# Mutational analysis of an antibody Fv against a DUF1877 family protein

An arginine, projecting from a helix with acidic residues nearby, marked the site studied here. The target was a DUF1877 family protein from Streptosporangiales, possibly a single domain of it, and the binder was an antibody Fv. All structures and effects on binding were inferred by computation, and none was observed experimentally.

Target sequence: MGVLVDYFLIDSDQAAERILASGPAGARLPYLDCKGWLDDPDDLAAELSGRDPSEFGRCLPVADDEESSGVDRVPDEVVAALAAVDDSRLREYADDELLADYERERVTGLRDLAREAVSLGQGMYRWTCV

Starting heavy (HC) and light (LC) variable domains: VH: QVQLVESGPEMRKPGESLKISCKTSGYDFTKHNLAWVRQLPGKGLQWMGIIYPLFSDTRYHPSVQGHVTMSTDSSLTTAYLQWSSLKASDTGIYYCARVIQYIPGSHALDSWGQGTLVTVSS VL: DIQLTQSPDSLAVSLGERATINCKSSQSIDYNIASSGSLAWYQHKSGQPPKLLFFWTDIRASGVSDRFSGSGSGTDFTLTIDNLQAEDVALYYCQHGSFSTTNFGQGTKLEIK

Predicted complex (target, then binder):
Amino acid sequence: MGVLVDYFLIDSDQAAERILASGPAGARLPYLDCKGWLDDPDDLAAELSGRDPSEFGRCLPVADDEESSGVDRVPDEVVAALAAVDDSRLREYADDELLADYERERVTGLRDLAREAVSLGQGMYRWTCV
Amino acid sequence: QVQLVESGPEMRKPGESLKISCKTSGYDFTKHNLAWVRQLPGKGLQWMGIIYPLFSDTRYHPSVQGHVTMSTDSSLTTAYLQWSSLKASDTGIYYCARVIQYIPGSHALDSWGQGTLVTVSS
Amino acid sequence: DIQLTQSPDSLAVSLGERATINCKSSQSIDYNIASSGSLAWYQHKSGQPPKLLFFWTDIRASGVSDRFSGSGSGTDFTLTIDNLQAEDVALYYCQHGSFSTTNFGQGTKLEIK
Repeated sequence: MGVLVDYFLIDSDQAAERILASGPAGARLPYLDCKGWLDDPDDLAAELSGRDPSEFGRCLPVADDEESSGVDRVPDEVVAALAAVDDSRLREYADDELLADYERERVTGLRDLAREAVSLGQGMYRWTCV
Repeated sequence: QVQLVESGPEMRKPGESLKISCKTSGYDFTKHNLAWVRQLPGKGLQWMGIIYPLFSDTRYHPSVQGHVTMSTDSSLTTAYLQWSSLKASDTGIYYCARVIQYIPGSHALDSWGQGTLVTVSS
Repeated sequence: DIQLTQSPDSLAVSLGERATINCKSSQSIDYNIASSGSLAWYQHKSGQPPKLLFFWTDIRASGVSDRFSGSGSGTDFTLTIDNLQAEDVALYYCQHGSFSTTNFGQGTKLEIK
């Protein structure tokens, strides 16, 4: 299980090509380290918001080197739902799911990054590398 | 022109309440987070916490958690810092500052208020 | 929590010479926004509010003279002031910030020798 997973913000899909080779860290972008966390965030958004999973789309591929790395866009409705989650709900979820500290950190970080995406009017993207 | 204008100097006794303000102008209040930073006598700058106006939410530094309340009024583009019960150790200068856009989570502060001197003594 | 230690606590430098201020972090700053975050520098002159000099280690804030430079990586960061001028007398602070934590260094006092 050595899959790199980084979430980050950029203005548009067109900028994703510059991210493929080395990820957001190599491109000197802020990122959230979610190594090994392959689940799409649509199910998390549904669980945290208590909304029907059918309301949320899956991540959309926007760049791919056809070998080891790819960049997906997180759908705007998923980002909006994550951004709306308050600390009380995050704590409840983390307790109910018996999350370890690093898992709590990345779930909270994903919510915080989603809030930044809404505030900045940017898209949220996920870089994966095997 | 971005400006953060803080309320004037305050003198209080221990146990009294206080609410100070930070009026902002020259930018969209909801587009930037806002922080409070203090400087106690003989000390350097100390982070107190951050306000997220768009989400009506706050994060406090542990050293002030439960002792202060941070809030905003978006219609007045104003942030507030308040104490329900002041201590003599609260004596110091309190700055509000705007968090830079562009760098999620950096918490760099690109515009600062003038500072509010708070003096708490018997 | 990431602790920042500045060195020296104070220094005196002759006009026109180079001043160097160091900031060392207790953990590597690698731009993971949930934990290690990024580093910034401030100038705090007597009677004025602090002024942002650099963020993201070496990105210059608006209105900052090109006599100033920020550099570093990992745990070791440097603010350099070339051709020191009288108006550079101030306290200088480094700061890290992430979603989870934010702290300042203890400050460095710069004086003219």

Numbering ran sequentially along each chain, and residues without an HC or LC prefix belong to the target. At the outset, CDR-H2 faced the arginine, R115, and its neighbours D87, R111 and D112. CDR-L1 lay along the target loop from R28 to D33, while CDR-H3 and CDR-L3 occupied the surface between. Each candidate was built from, and compared with, the best design so far, termed the working design.

## 1. HC Y52W, LC I33N and LC A34V

With HC Y52W, LC I33N and LC A34V, the first candidate came out ahead in the prediction and became the working design. In CDR-H2, the tyrosine had made no steady target contact, whereas tryptophan packed against R115, an arrangement suited to a broad aromatic ring and a flat, positively charged group. Nearby, HC D57 gained a salt bridge with R111 and a hydrogen bond to the D87 backbone.

In CDR-L1, LC I33 had rested against P30, Y31, L32 and L113, but asparagine retained only Y31. LC V34 gave up the alanine's contact with E105 and took over much of the isoleucine's role, packing against P30, Y31 and L32 and forming a backbone hydrogen bond with Y31. The backbone bonds from LC Y31 to Y31 and LC W56 to R28 were lost. No single mutation could be credited with the gain.

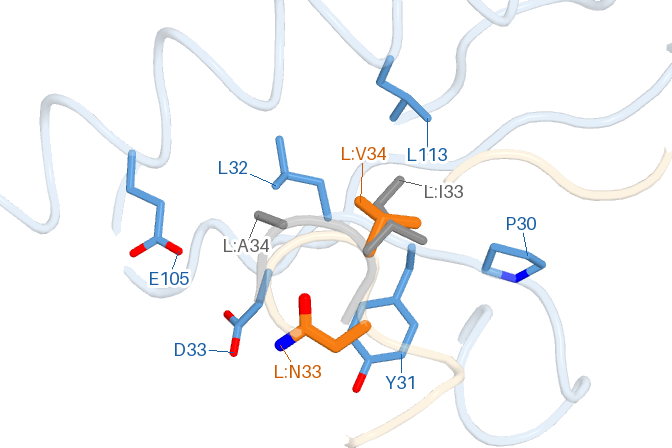
LC I33N and LC A34V are shown near target P30, Y31, L32 and E105, with old side chains in gray, new ones in orange and target residues in blue. Only one of the repeated predictions is pictured each time, with dashes for its possible hydrogen bonds; the text counts only contacts that most of the models share.

## 2. HC T58K

HC T58K was expected to give a weaker binder and was discarded. Threonine and lysine alike only grazed D87 from this CDR-H2 position, so the added charge found no steady partner. LC N32 gained a hydrogen bond to the R28 backbone, but the adjacent HC R59 lost its salt bridge with D112, which may have accounted for the decline.

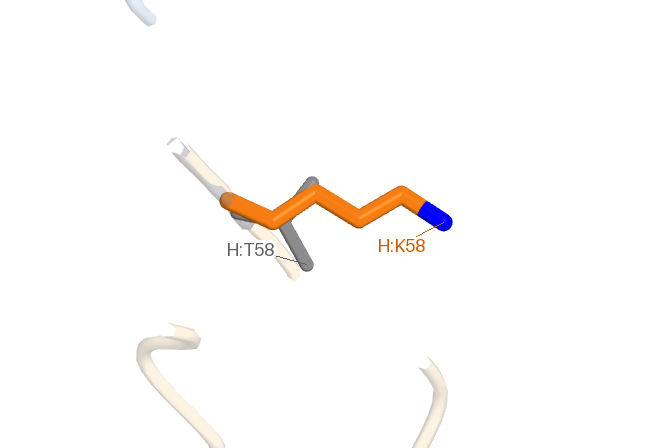
HC T58K is shown with no target residue close enough to be drawn.

## 3. HC L54M, HC F55D and HC R59P

The model judged the CDR-H2 combination of HC L54M, F55D and R59P far less likely to bind, and could not place it reliably on the target. HC L54 had been marginal, but HC F55 had packed against A83, R115 and V118, and HC R59 had formed salt bridges with D87 and D112. Aspartate would suit the largely nonpolar patch poorly, while proline would remove a charge and constrain the backbone. Either could have contributed to the candidate's rejection.

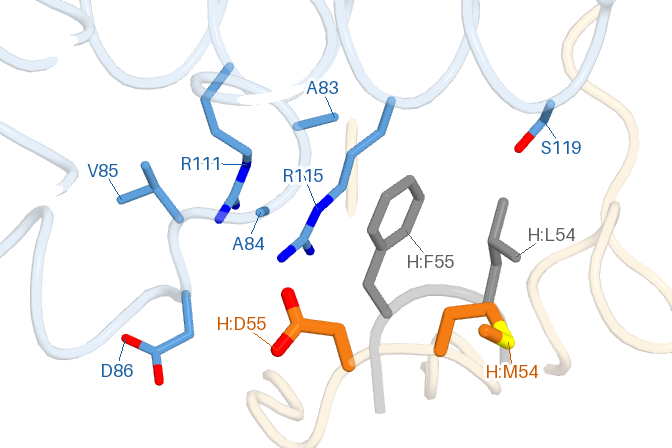
HC F55D and HC L54M are overlaid on the earlier pose, near target A83, R115 and S119.

## 4. HC L54Y

On its own, HC L54Y came out behind in the prediction and was not retained. Leucine had only brushed V118 and S119, whereas tyrosine packed against V118. The contacts did not explain the result, which illustrated that closer packing need not improve a design.

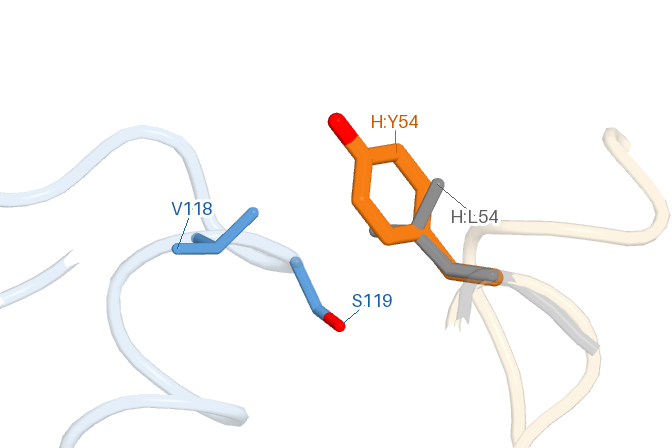
HC L54Y is shown beside target V118 and S119.

## 5. HC D57E, HC Q101G and LC S38T

A much weaker binder was expected from HC D57E, HC Q101G and LC S38T, and they were set aside. Glutamate preserved the aspartate's salt bridges with R111 and R115, and LC position 38 made no steady contact in either form. The clearest loss lay in CDR-H3, where HC Q101 had hydrogen-bonded to the S119 backbone and packed against L120. Glycine, lacking a side chain, only skimmed E116 and L120 and may also have loosened the loop, although its effect was not isolated.

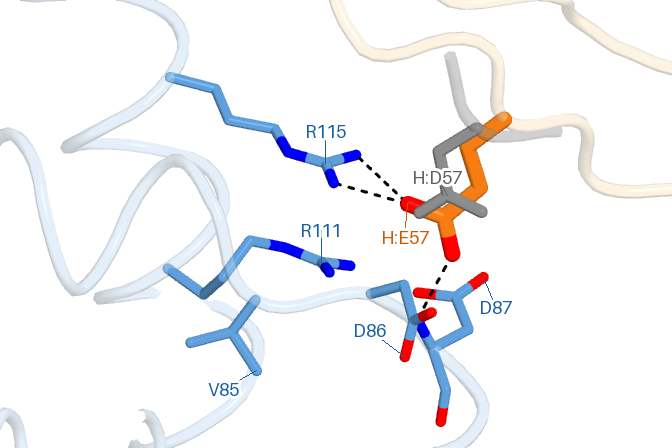
HC D57E is shown among target D86, D87, R111 and R115.

## 6. HC F55L, HC P104L and LC F99M

HC F55L, HC P104L and LC F99M together fell far behind in the prediction, yielding no dependable complex, and were dropped. Previously, HC F55 had covered A83, R115 and V118, HC P104 had sat against L9, P30 and L120, and LC F99 in CDR-L3 had lain on D112 and E116. Each mutation exchanged a ring for a flexible nonpolar chain, suggesting that shape mattered at one or more of these positions.

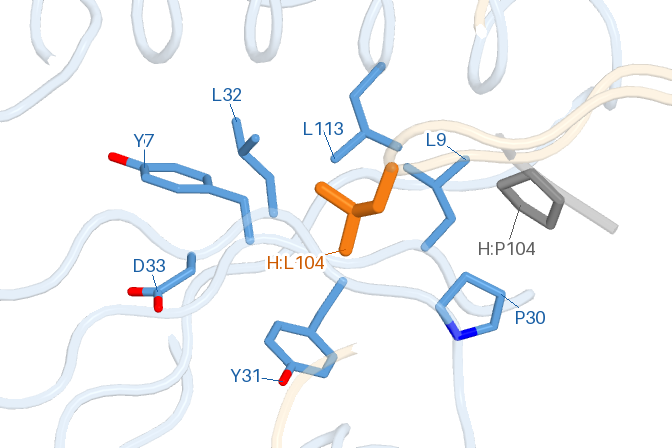
HC P104L is overlaid on the earlier pose, near target L9, P30, L32 and L113.

## 7. HC D57S

The single mutation HC D57S made binding far less likely, by the model, and was rejected with no reliable placement. Aspartate had paired with R111 and R115 and hydrogen-bonded to the D87 backbone. Serine, short and neutral, could not form those salt bridges. The attraction to the arginines therefore appeared to outweigh any repulsion from D87.

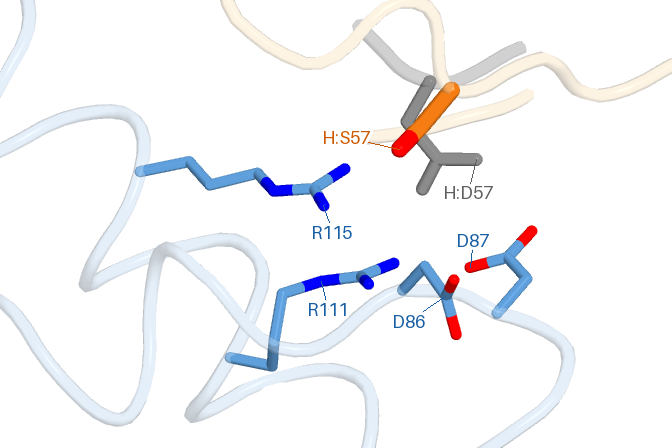
HC D57S is overlaid on the earlier pose, among target D86, D87, R111 and R115.

## 8. LC N32D, LC V34E and LC F99Q

The candidate carrying LC N32D, V34E and F99Q was expected to be a far weaker binder and was abandoned, its position on the target unresolved. LC N32 had contacted R28 and Y31, LC V34 had packed along P30 to L32, and LC F99 had rested on D112 and E116. Placing charge against the nonpolar stretch of the loop, or removing the aromatic ring, could each have been costly, but the effects were inseparable.

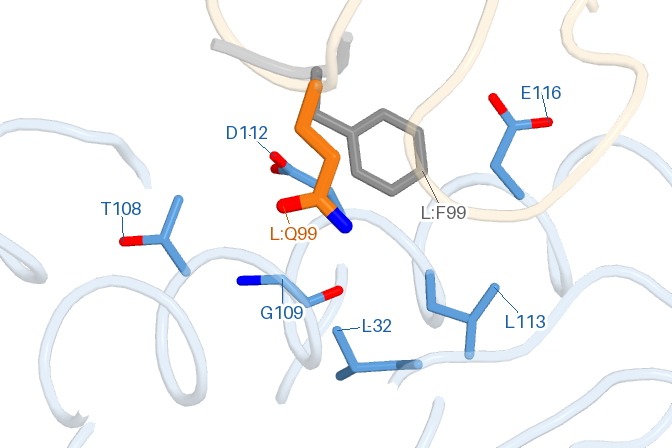
LC F99Q is overlaid on the earlier pose, near target L32, G109, D112 and E116.

## 9. HC I103L

HC I103L was more likely to bind, by the model, and became the working design. Isoleucine at this CDR-H3 position had scarcely reached P30, whereas leucine packed against it. Branching one carbon farther from the backbone probably brought nonpolar surface closer to the proline ring. LC F99 meanwhile lost its contact with E116.

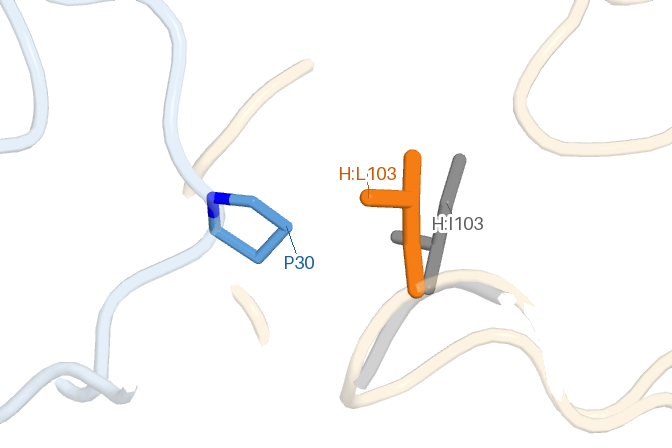
HC I103L is shown beside target P30.

## 10. LC N33W

The prediction put LC N33W far behind, so asparagine was kept. Both residues packed against Y31, and the larger ring found no additional partner, although LC F99 regained E116. These contacts did not account for so large a decline. One possibility was that the bulk strained CDR-L1.

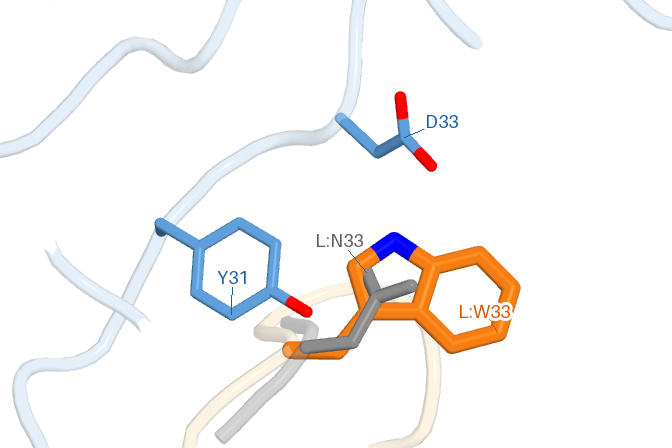
LC N33W is shown beside target Y31 and D33.

## 11. LC N32F

LC N32F was expected to yield a stronger binder and was carried forward. Asparagine had contacted R28, L29 and Y31. Phenylalanine kept these contacts and the backbone hydrogen bond with Y31, and extended the packing to P30, which LC W56 relinquished. LC S35 also gained a hydrogen bond to the D33 backbone. The aromatic ring plausibly matched this largely nonpolar stretch better than an amide did.

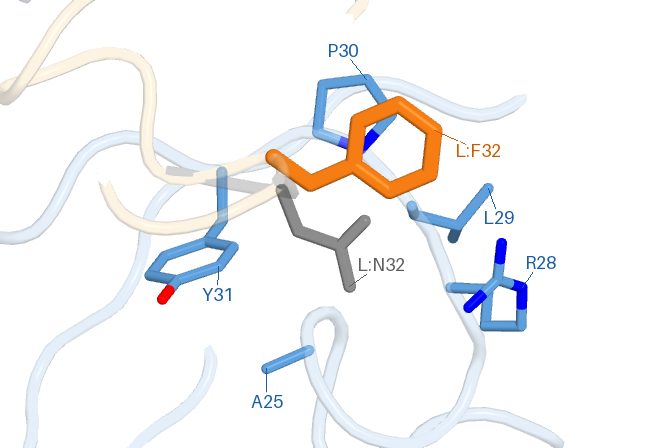
LC N32F is shown against target R28, L29, P30 and Y31.

## 12. HC P104H

With HC P104H, binding became far less likely in the model, no credible complex emerged, and proline was retained. It had fitted against L9, P30 and L120, where a larger, polar histidine would probably be unwelcome. Since the candidate containing leucine here had also fared poorly, proline's compactness or its restraint of CDR-H3 may have mattered too.

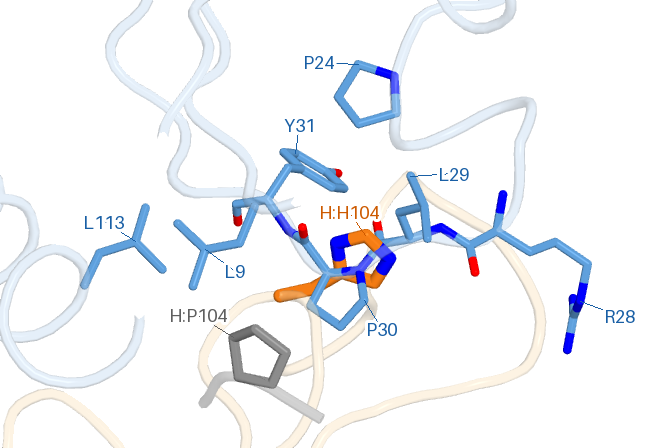
HC P104H is overlaid on the earlier pose, near target L9, P30 and L113.

## 13. HC F55L

Tested alone, HC F55L came out far behind in the prediction, without a trustworthy binding arrangement, and was discarded. Leucine remained hydrophobic but presumably could not span A83, R115 and V118 as the flat phenyl ring had. This agreed with candidates 3 and 6, both of which had removed that ring.

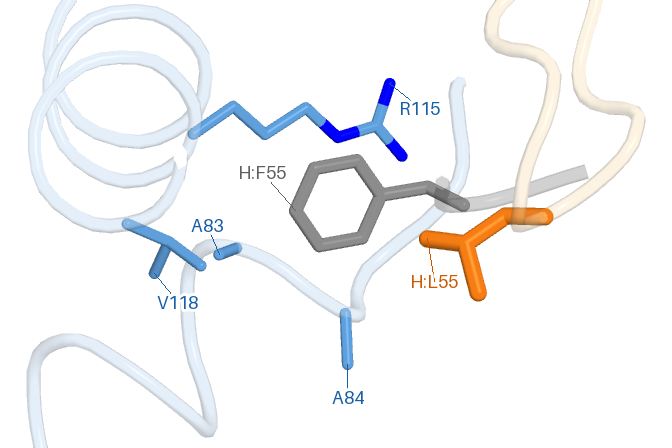
HC F55L is overlaid on the earlier pose, near target A83, R115 and V118.

## 14. HC W52L

HC W52L was expected to make a much weaker binder and was not adopted, as the model could not settle its placement. Leucine offered no aromatic face to replace the tryptophan's packing against R115. Because the original tyrosine had been tolerated without steady target contact, a ring here may also have supported the shape of CDR-H2.

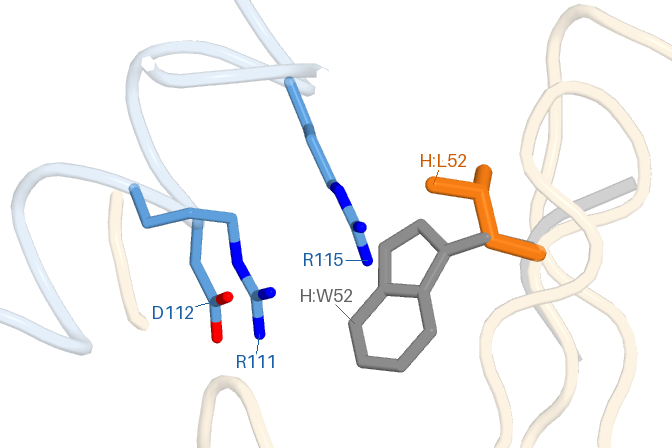
HC W52L is overlaid on the earlier pose, near target R111, D112 and R115.

## The resulting design and the preferences of the site

Candidate 11 was the best overall, combining HC Y52W and I103L with LC N32F, I33N and A34V. Its interface was modelled with confidence, and it came out far ahead of the starting design in the prediction.

Final sequence: VH: QVQLVESGPEMRKPGESLKISCKTSGYDFTKHNLAWVRQLPGKGLQWMGIIWPLFSDTRYHPSVQGHVTMSTDSSLTTAYLQWSSLKASDTGIYYCARVIQYLPGSHALDSWGQGTLVTVSS VL: DIQLTQSPDSLAVSLGERATINCKSSQSIDYFNVSSGSLAWYQHKSGQPPKLLFFWTDIRASGVSDRFSGSGSGTDFTLTIDNLQAEDVALYYCQHGSFSTTNFGQGTKLEIK

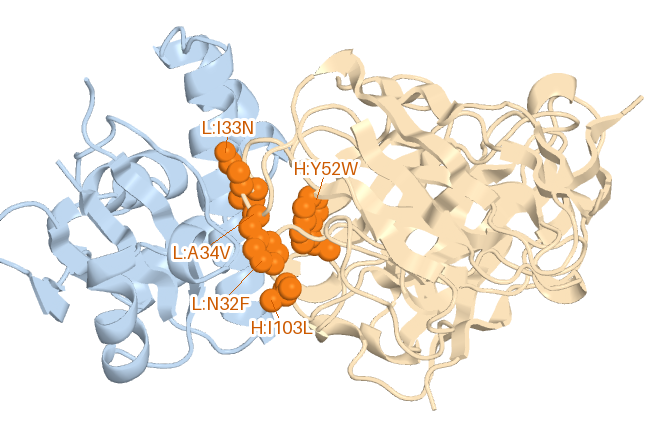
The final complex is shown with the target in pale blue, the binder in pale orange and side chains differing from the start as orange spheres.

Around R115, the predictions favored aromatic rings at HC 52 and 55 and an aspartate at HC 57 that also reached R111. Near P30, they favored leucine at HC 103, proline at HC 104 and phenylalanine at LC 32, with CDR-L1 hydrogen-bonding to the backbone of Y31 and D33. HC R59, HC Q101, LC V34 and LC F99 also carried the interface, but were varied only in combination, so their individual importance remained uncertain.

The predictions disfavored replacing the CDR-H2 rings with leucine, neutralizing HC 57, putting histidine at HC 104 or lysine at HC 58, and adding aromatic bulk at HC 54 or LC 33. Overall, they favored rings and negative charge around the helical arginine, and closely fitted nonpolar side chains along the proline-bearing loop.